# Nanobody substitutions against an acyl carrier protein

The target is an acyl carrier protein from the FCB group.

Target sequence: MTEPSQDRVRTGIRDAFRRIAPEVDLESIDPSANLREEADLDSVDALNLIVLLDENLGVEIPESDYDQITTLADMRRYLTARIPGG

Starting nanobody, numbered sequentially along the chain: EVQLVESGGGLVQPGGSLRLSCAASGRTDSTLGMGWFRQAPGKGRELVASIRLSDDSTYYPDSVEGRFTISRDNAKRMVYLQMNSLRAEDTAVYYCAALGASDKLVGIDYWGQGTQVTVSS

All structures and binding effects described here are inferred by computation, and none has been observed in an experiment.

## CDR3 and CDR2

Q: In the binder's CDR3, Ala101 has no steady target contact, and Asp103 only grazes target Asn34 and Arg36. What do Ala101Gly and Asp103Phe do together?

A: The pair is predicted to be neutral, so the starting design stays. Gly101 brushes Arg36 and Phe103 brushes Asn34. Both positions probably lie too far toward the rim to matter much.

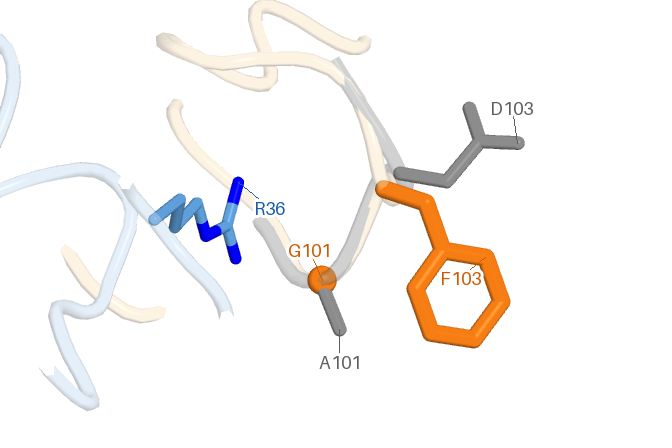
Ala101Gly and Asp103Phe with target Arg36, with old side chains in gray, new ones in orange and target residues in blue. These views use one predicted model apiece and draw its polar contacts as dashes; the text goes by what most predictions agree on, which may be fewer bonds.

Q: Binder Ser50 in CDR2 hydrogen-bonds to target Asn48, and Lys104 in CDR3 makes a backbone hydrogen bond to target Arg36. How do Ser50Pro and Lys104Asp fare?

A: The modelled interface improves, and both are carried forward. Pro50 packs against target Leu47 and Val51, while Asp104 keeps the backbone bond. Binder Leu47 gains contact with target Ile50, and binder Tyr59 with Arg19, though binder Asp62 leaves Glu55 and binder Gly107 loses its bond to Ser43. Proline may suit this nonpolar helix face, and removing a positive charge near Arg36 may help, but their effects cannot be separated.

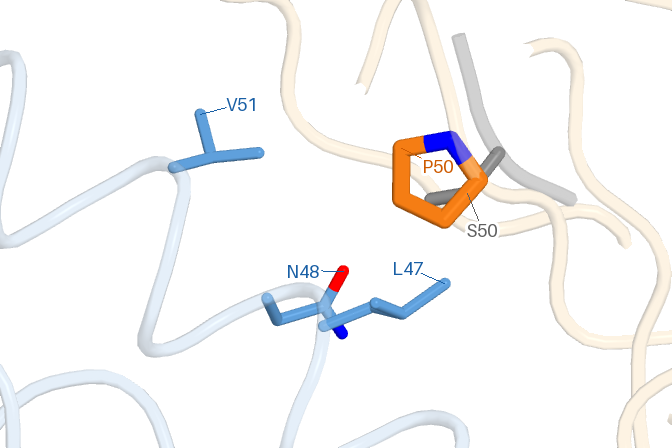
Ser50Pro beside target Leu47, Asn48 and Val51.

Q: Binder Ile108 in CDR3 only just reaches target Glu63 and Tyr66. What comes of Ile108Phe?

A: It is disfavored by the calculation and is not kept. The ring packs against target Leu47, Glu63 and Tyr66, but the binder's framework Phe37 loses its own contact with that leucine. The new ring seems to displace useful packing.

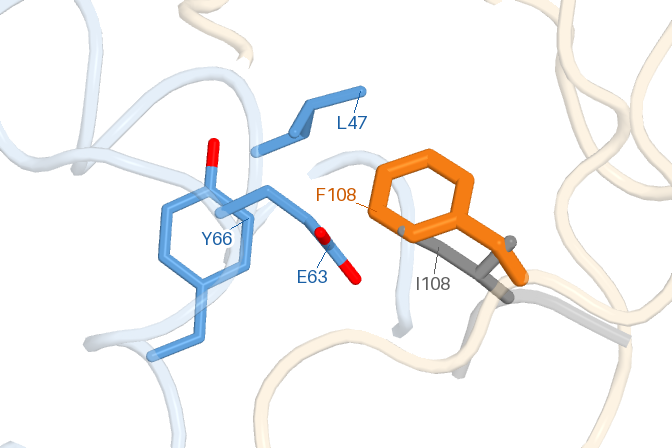
Ile108Phe with target Leu47, Glu63 and Tyr66.

Q: Binder Tyr59 in CDR2 rests on target Arg19, Asn48, Val51 and Leu52. What is the effect of Tyr59Met?

A: The substitution is predicted to be beneficial and joins the best design so far. Met59 gives up Arg19 but retains Asn48, Val51 and Leu52. A flexible, nonpolar chain probably fits this patch more comfortably than a rigid ring.

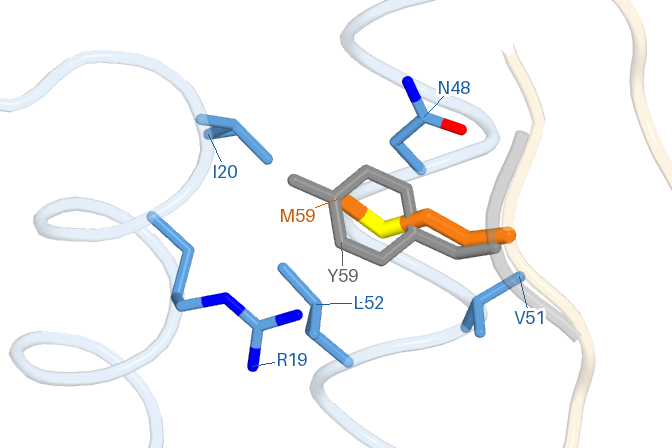
Tyr59Met among target Arg19, Ile20, Asn48, Val51 and Leu52.

## CDR1 and the middle of CDR3

Q: Binder Gly33 in CDR1 makes only glancing contact with target Val44. What happens with Gly33His?

A: The modelled interface deteriorates, so glycine stays. His33 packs on Val44, but binder Leu32 loses target Asp42, binder Glu46 loses target Glu60, and binder Leu47 loses target Ile50. These scattered losses suggest that the added bulk shifts the whole nanobody.

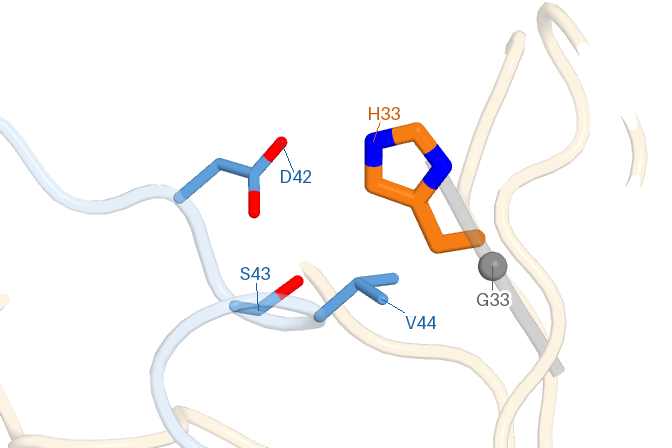
Gly33His near target Asp42, Ser43 and Val44.

Q: Binder Asp104 holds target Arg36 through a backbone hydrogen bond. Does Asp104Glu make a difference?

A: The calculation is indifferent, and aspartate remains. Glu104 makes the same bond, which is unlikely to depend on side-chain length.

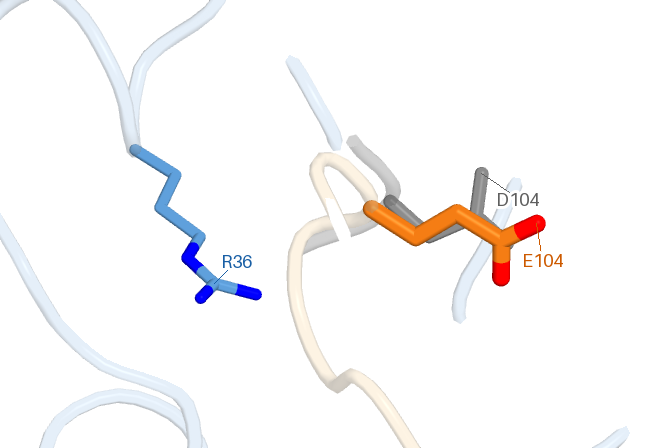
Asp104Glu with target Arg36.

Q: Binder Ala101 now grazes target Arg36. What does Ala101Ser do?

A: It is predicted to be neutral and is not adopted. Ser101 remains at the fringe of Arg36. Binder Val106 gains backbone hydrogen bonds to target Arg36 and Ser43, and the contacts do not explain why these bring no benefit.

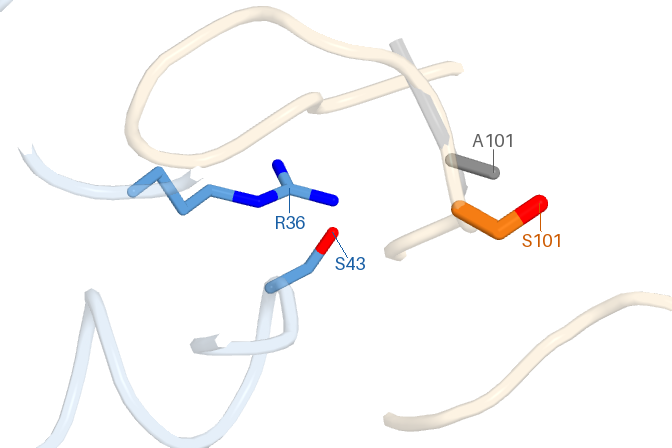
Ala101Ser near target Arg36 and Ser43.

Q: Binder Leu32 in CDR1 lies against target Asp42, and Asp104 has its backbone bond to Arg36. How does Leu32Pro fare alongside Asp104Glu?

A: The modelled interface is about as good as before, and neither is kept. Pro32 packs on target Val44 instead, while Glu104 trades its bond for contact with the like-charged target Asp67. Both positions appear tolerant.

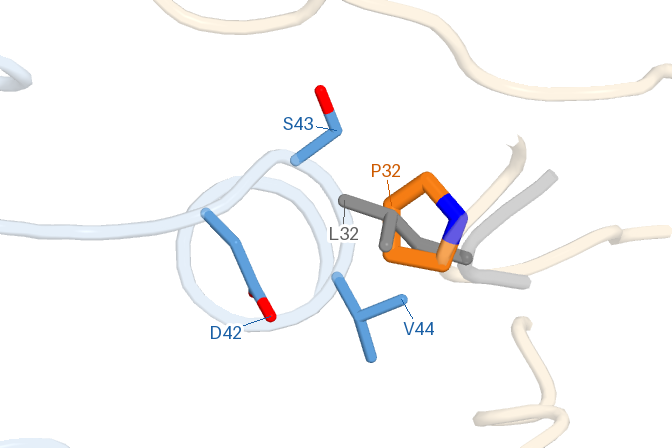
Leu32Pro beside target Asp42, Ser43 and Val44.

## The helix face around target Leu47

Q: Binder Pro50 sits on target Leu47, and Val106 in CDR3 on target Ala46, Leu47 and Tyr66. What follows from Pro50Ser with Val106Leu?

A: The calculation disfavors the pair, and both are dropped. Ser50 regains its bond to Asn48, and Leu106 touches Ala46, Ile50 and Tyr66. Binder Asp62 returns to target Glu55, while binder Glu46 loses Glu60 and Pro62, and binder Leu47 loses Ile50. Both new residues give up target Leu47, which may be the cost, though neither can be blamed individually.

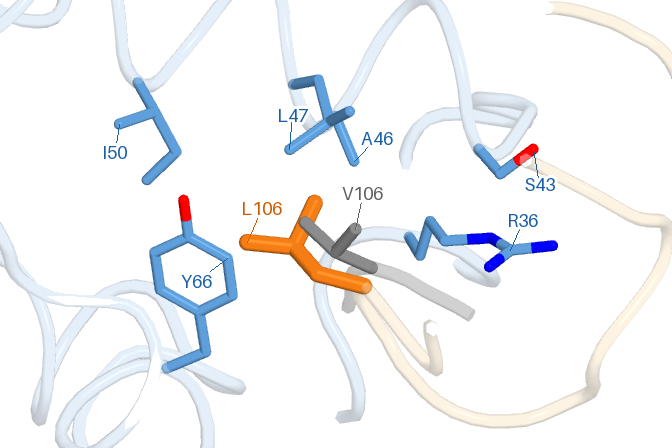
Val106Leu with target Arg36, Ser43, Ala46, Leu47, Ile50 and Tyr66.

Q: With binder Pro50 against target Leu47 and Ile108 just reaching Glu63 and Tyr66, what do Pro50Arg and Ile108Val do?

A: They are predicted to be strongly deleterious and are discarded. The calculation cannot place this binder with confidence, so no new contacts can be described. A long, charged arginine against a nonpolar helix face is a plausible cause, but Ile108Val may contribute.

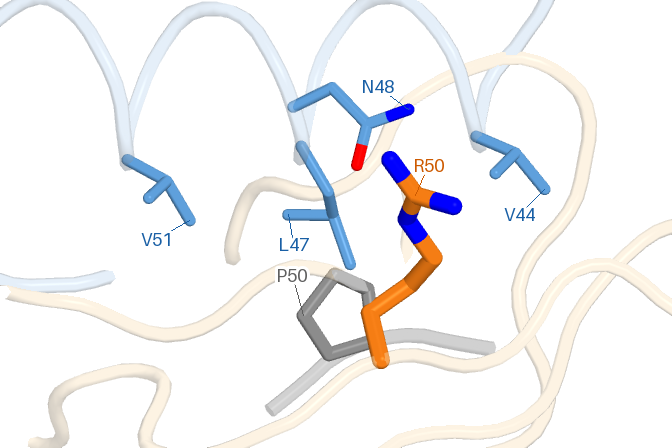
Pro50Arg laid onto the earlier design's pose, with target Val44, Leu47, Asn48 and Val51.

Q: Binder Met59 covers target Asn48, Val51 and Leu52, while Ala101 brushes Arg36. What is the result of Met59Tyr with Ala101Arg?

A: The modelled interface deteriorates, and the best design so far stands. Tyr59 adds Arg19 again, and Arg101 only skims Arg36 and Ser43. Binder Val106 gains a backbone bond to Ser43, and binder Glu46 loses target Pro62. The result agrees with the earlier preference for methionine, although a positive charge near Arg36 could also hurt.

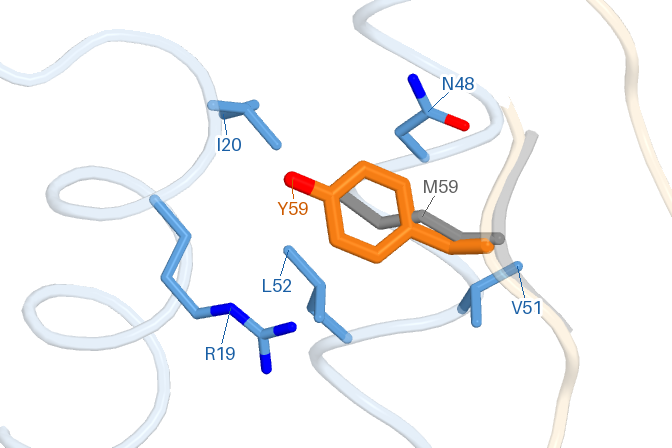
Met59Tyr among target Arg19, Ile20, Asn48, Val51 and Leu52.

## Around target Arg36, Asp42 and Tyr66

Q: Binder Ser102 in CDR3 makes a backbone hydrogen bond to target Arg36. What does Ser102Gly change?

A: The predicted effect is neutral, so serine stays. Gly102 preserves the bond, suggesting that the hydroxyl contributes little.

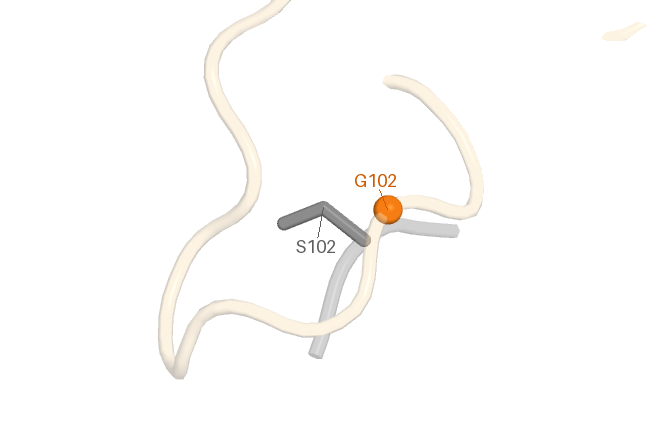
Ser102Gly, with no target residue close enough to be drawn.

Q: Binder Leu32 packs on target Asp42, and in the current model the backbone of Gly107 in CDR3 bonds to target Ser43. How do Leu32Glu and Gly107Trp fare?

A: The pair is favored by the calculation, and both enter the best design so far. Trp107 spreads across target Ala46, Leu47, Ile50, Tyr66 and Ile69, while Glu32 lies near the like-charged Asp42. The backbone bonds to Arg36 from binder Ser102 and Asp104 disappear and one from Val106 forms, and binder Glu46 loses target Pro62. Covering a hydrophobic patch with the large indole ring is the likelier source of the gain, but neither substitution is tested alone.

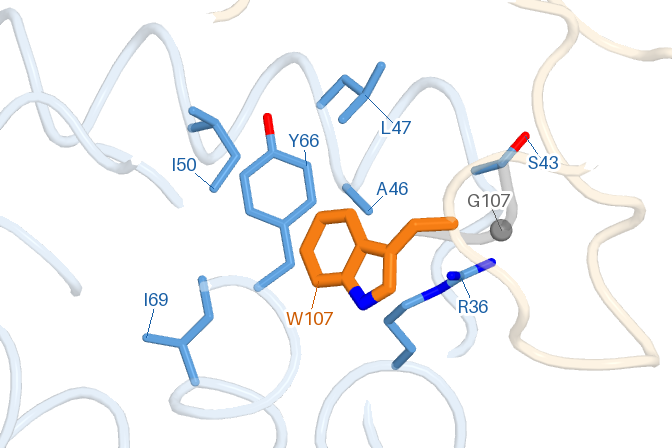
Gly107Trp with target Arg36, Ser43, Ala46, Leu47, Ile50, Tyr66 and Ile69.

Q: Binder Glu32 sits close to target Asp42, which is also negative. What does Glu32Asp do?

A: The calculation has no clear preference, and glutamate is retained. Asp32 has the same like-charge neighbor, so shortening the side chain apparently changes little.

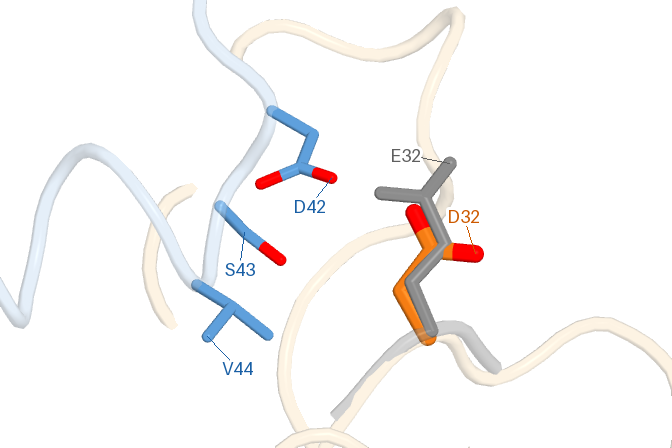
Glu32Asp near target Asp42, Ser43 and Val44.

Q: Binder Met59 packs on target Asn48, Val51 and Leu52, and Leu105 in CDR3 touches target Glu37 and makes a backbone bond to Arg36. What about Met59Ile with Leu105Met?

A: This candidate is predicted to be deleterious and is set aside. Ile59 touches the same residues as methionine, whereas Met105 has no steady target contact. Losing that hold may explain the result, though branched isoleucine could also fit less well.

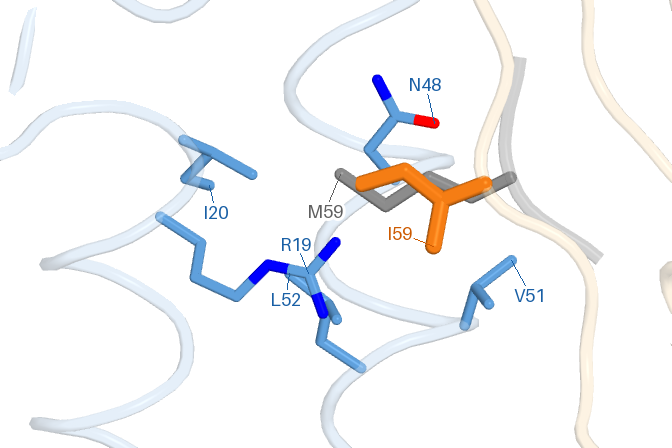
Met59Ile among target Arg19, Ile20, Asn48, Val51 and Leu52.

Q: Binder Arg52 in CDR2 forms salt bridges with target Asp42 and Asp45 and packs on Val44. What is the effect of Arg52Tyr?

A: The modelled interface deteriorates sharply, so arginine stays. Tyr52 packs on Val44 and Asp45 and hydrogen-bonds to Asp45, including its backbone. The salt bridges are gone, however, as is binder Val106's bond to Arg36. Neutral hydrogen bonds seem a poor replacement for a positive charge between these aspartates.

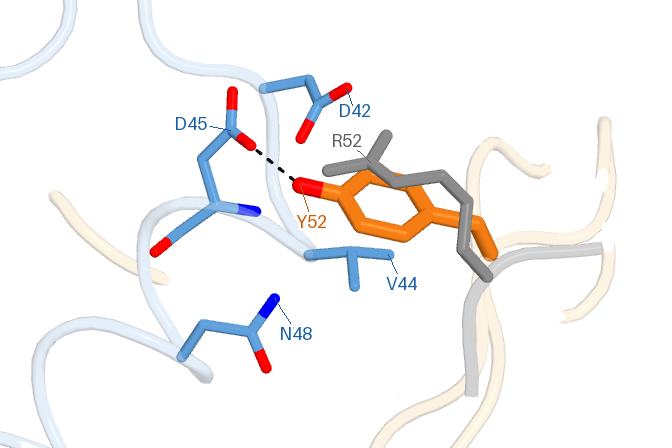
Arg52Tyr with target Asp42, Val44, Asp45 and Asn48.

Q: Binder Leu105 lies against target Glu37, with its backbone bonded to Arg36. What happens with Leu105Phe?

A: The calculation disfavors it, and leucine remains. Phe105 keeps the bond and packs on target Arg36, Ala46, Leu49, Ile50, Ile69, Thr70 and Met75. Binder Glu32 and Glu46 gain contact with Asp42 and Pro62, respectively, and Ser102 bonds to Arg36 again. However, binder Phe37 loses target Leu47, and the backbone bonds from Gly100 to Ser43 and Val106 to Arg36 break. Burying this ring beside Trp107 may pull the binder out of a better arrangement.

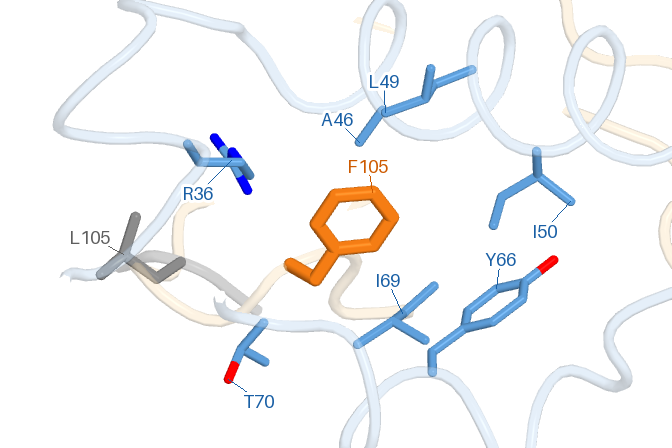
Leu105Phe with target Arg36, Ala46, Leu49, Ile50, Tyr66, Ile69 and Thr70, with the old binder laid onto the new pose.

## The whole interface

The best design overall carries Leu32Glu, Ser50Pro, Tyr59Met, Lys104Asp and Gly107Trp. The calculation favors it over the start by a large margin and models its interface with confidence.

Final sequence: EVQLVESGGGLVQPGGSLRLSCAASGRTDSTEGMGWFRQAPGKGRELVAPIRLSDDSTMYPDSVEGRFTISRDNAKRMVYLQMNSLRAEDTAVYYCAALGASDDLVWIDYWGQGTQVTVSS

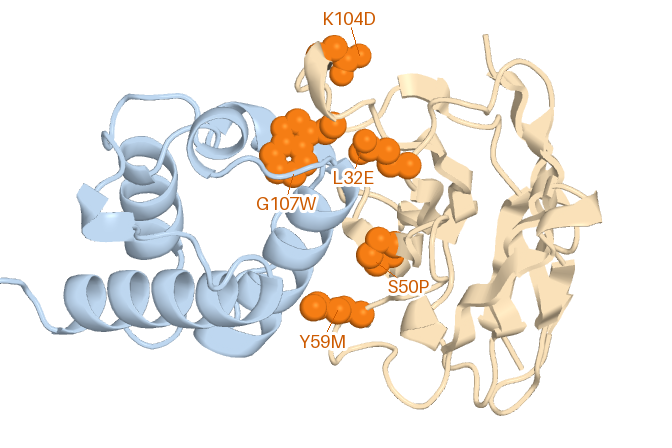
The final complex, with the target in pale blue, the binder in pale orange and the side chains that differ from the start as orange spheres.

The predictions favor a positive charge at binder position 52, where arginine bridges target Asp42 and Asp45. They also favor nonpolar cover for the neighboring helix face: compact Pro50 on target Leu47, flexible Met59 on Val51 and Leu52, and large Trp107 across Ala46, Leu47, Ile50, Tyr66 and Ile69. Support for Pro50 and Trp107 comes only from paired substitutions. Binder Phe37, Leu47 and Leu99 complete this packing.

Backbone hydrogen bonds hold the edges of the modelled interface, from binder Gly100 to target Ser43, Leu105 and Val106 to Arg36, and Arg45 to Glu63. Binder positions 32 and 101 to 104 accept several substitutions with little predicted effect.

The predictions argue against replacing Arg52 with a neutral ring, and probably against arginine at position 50. They also disfavor histidine at 33 and phenylalanine at 105 or 108, where each ring makes new contacts while established ones are lost.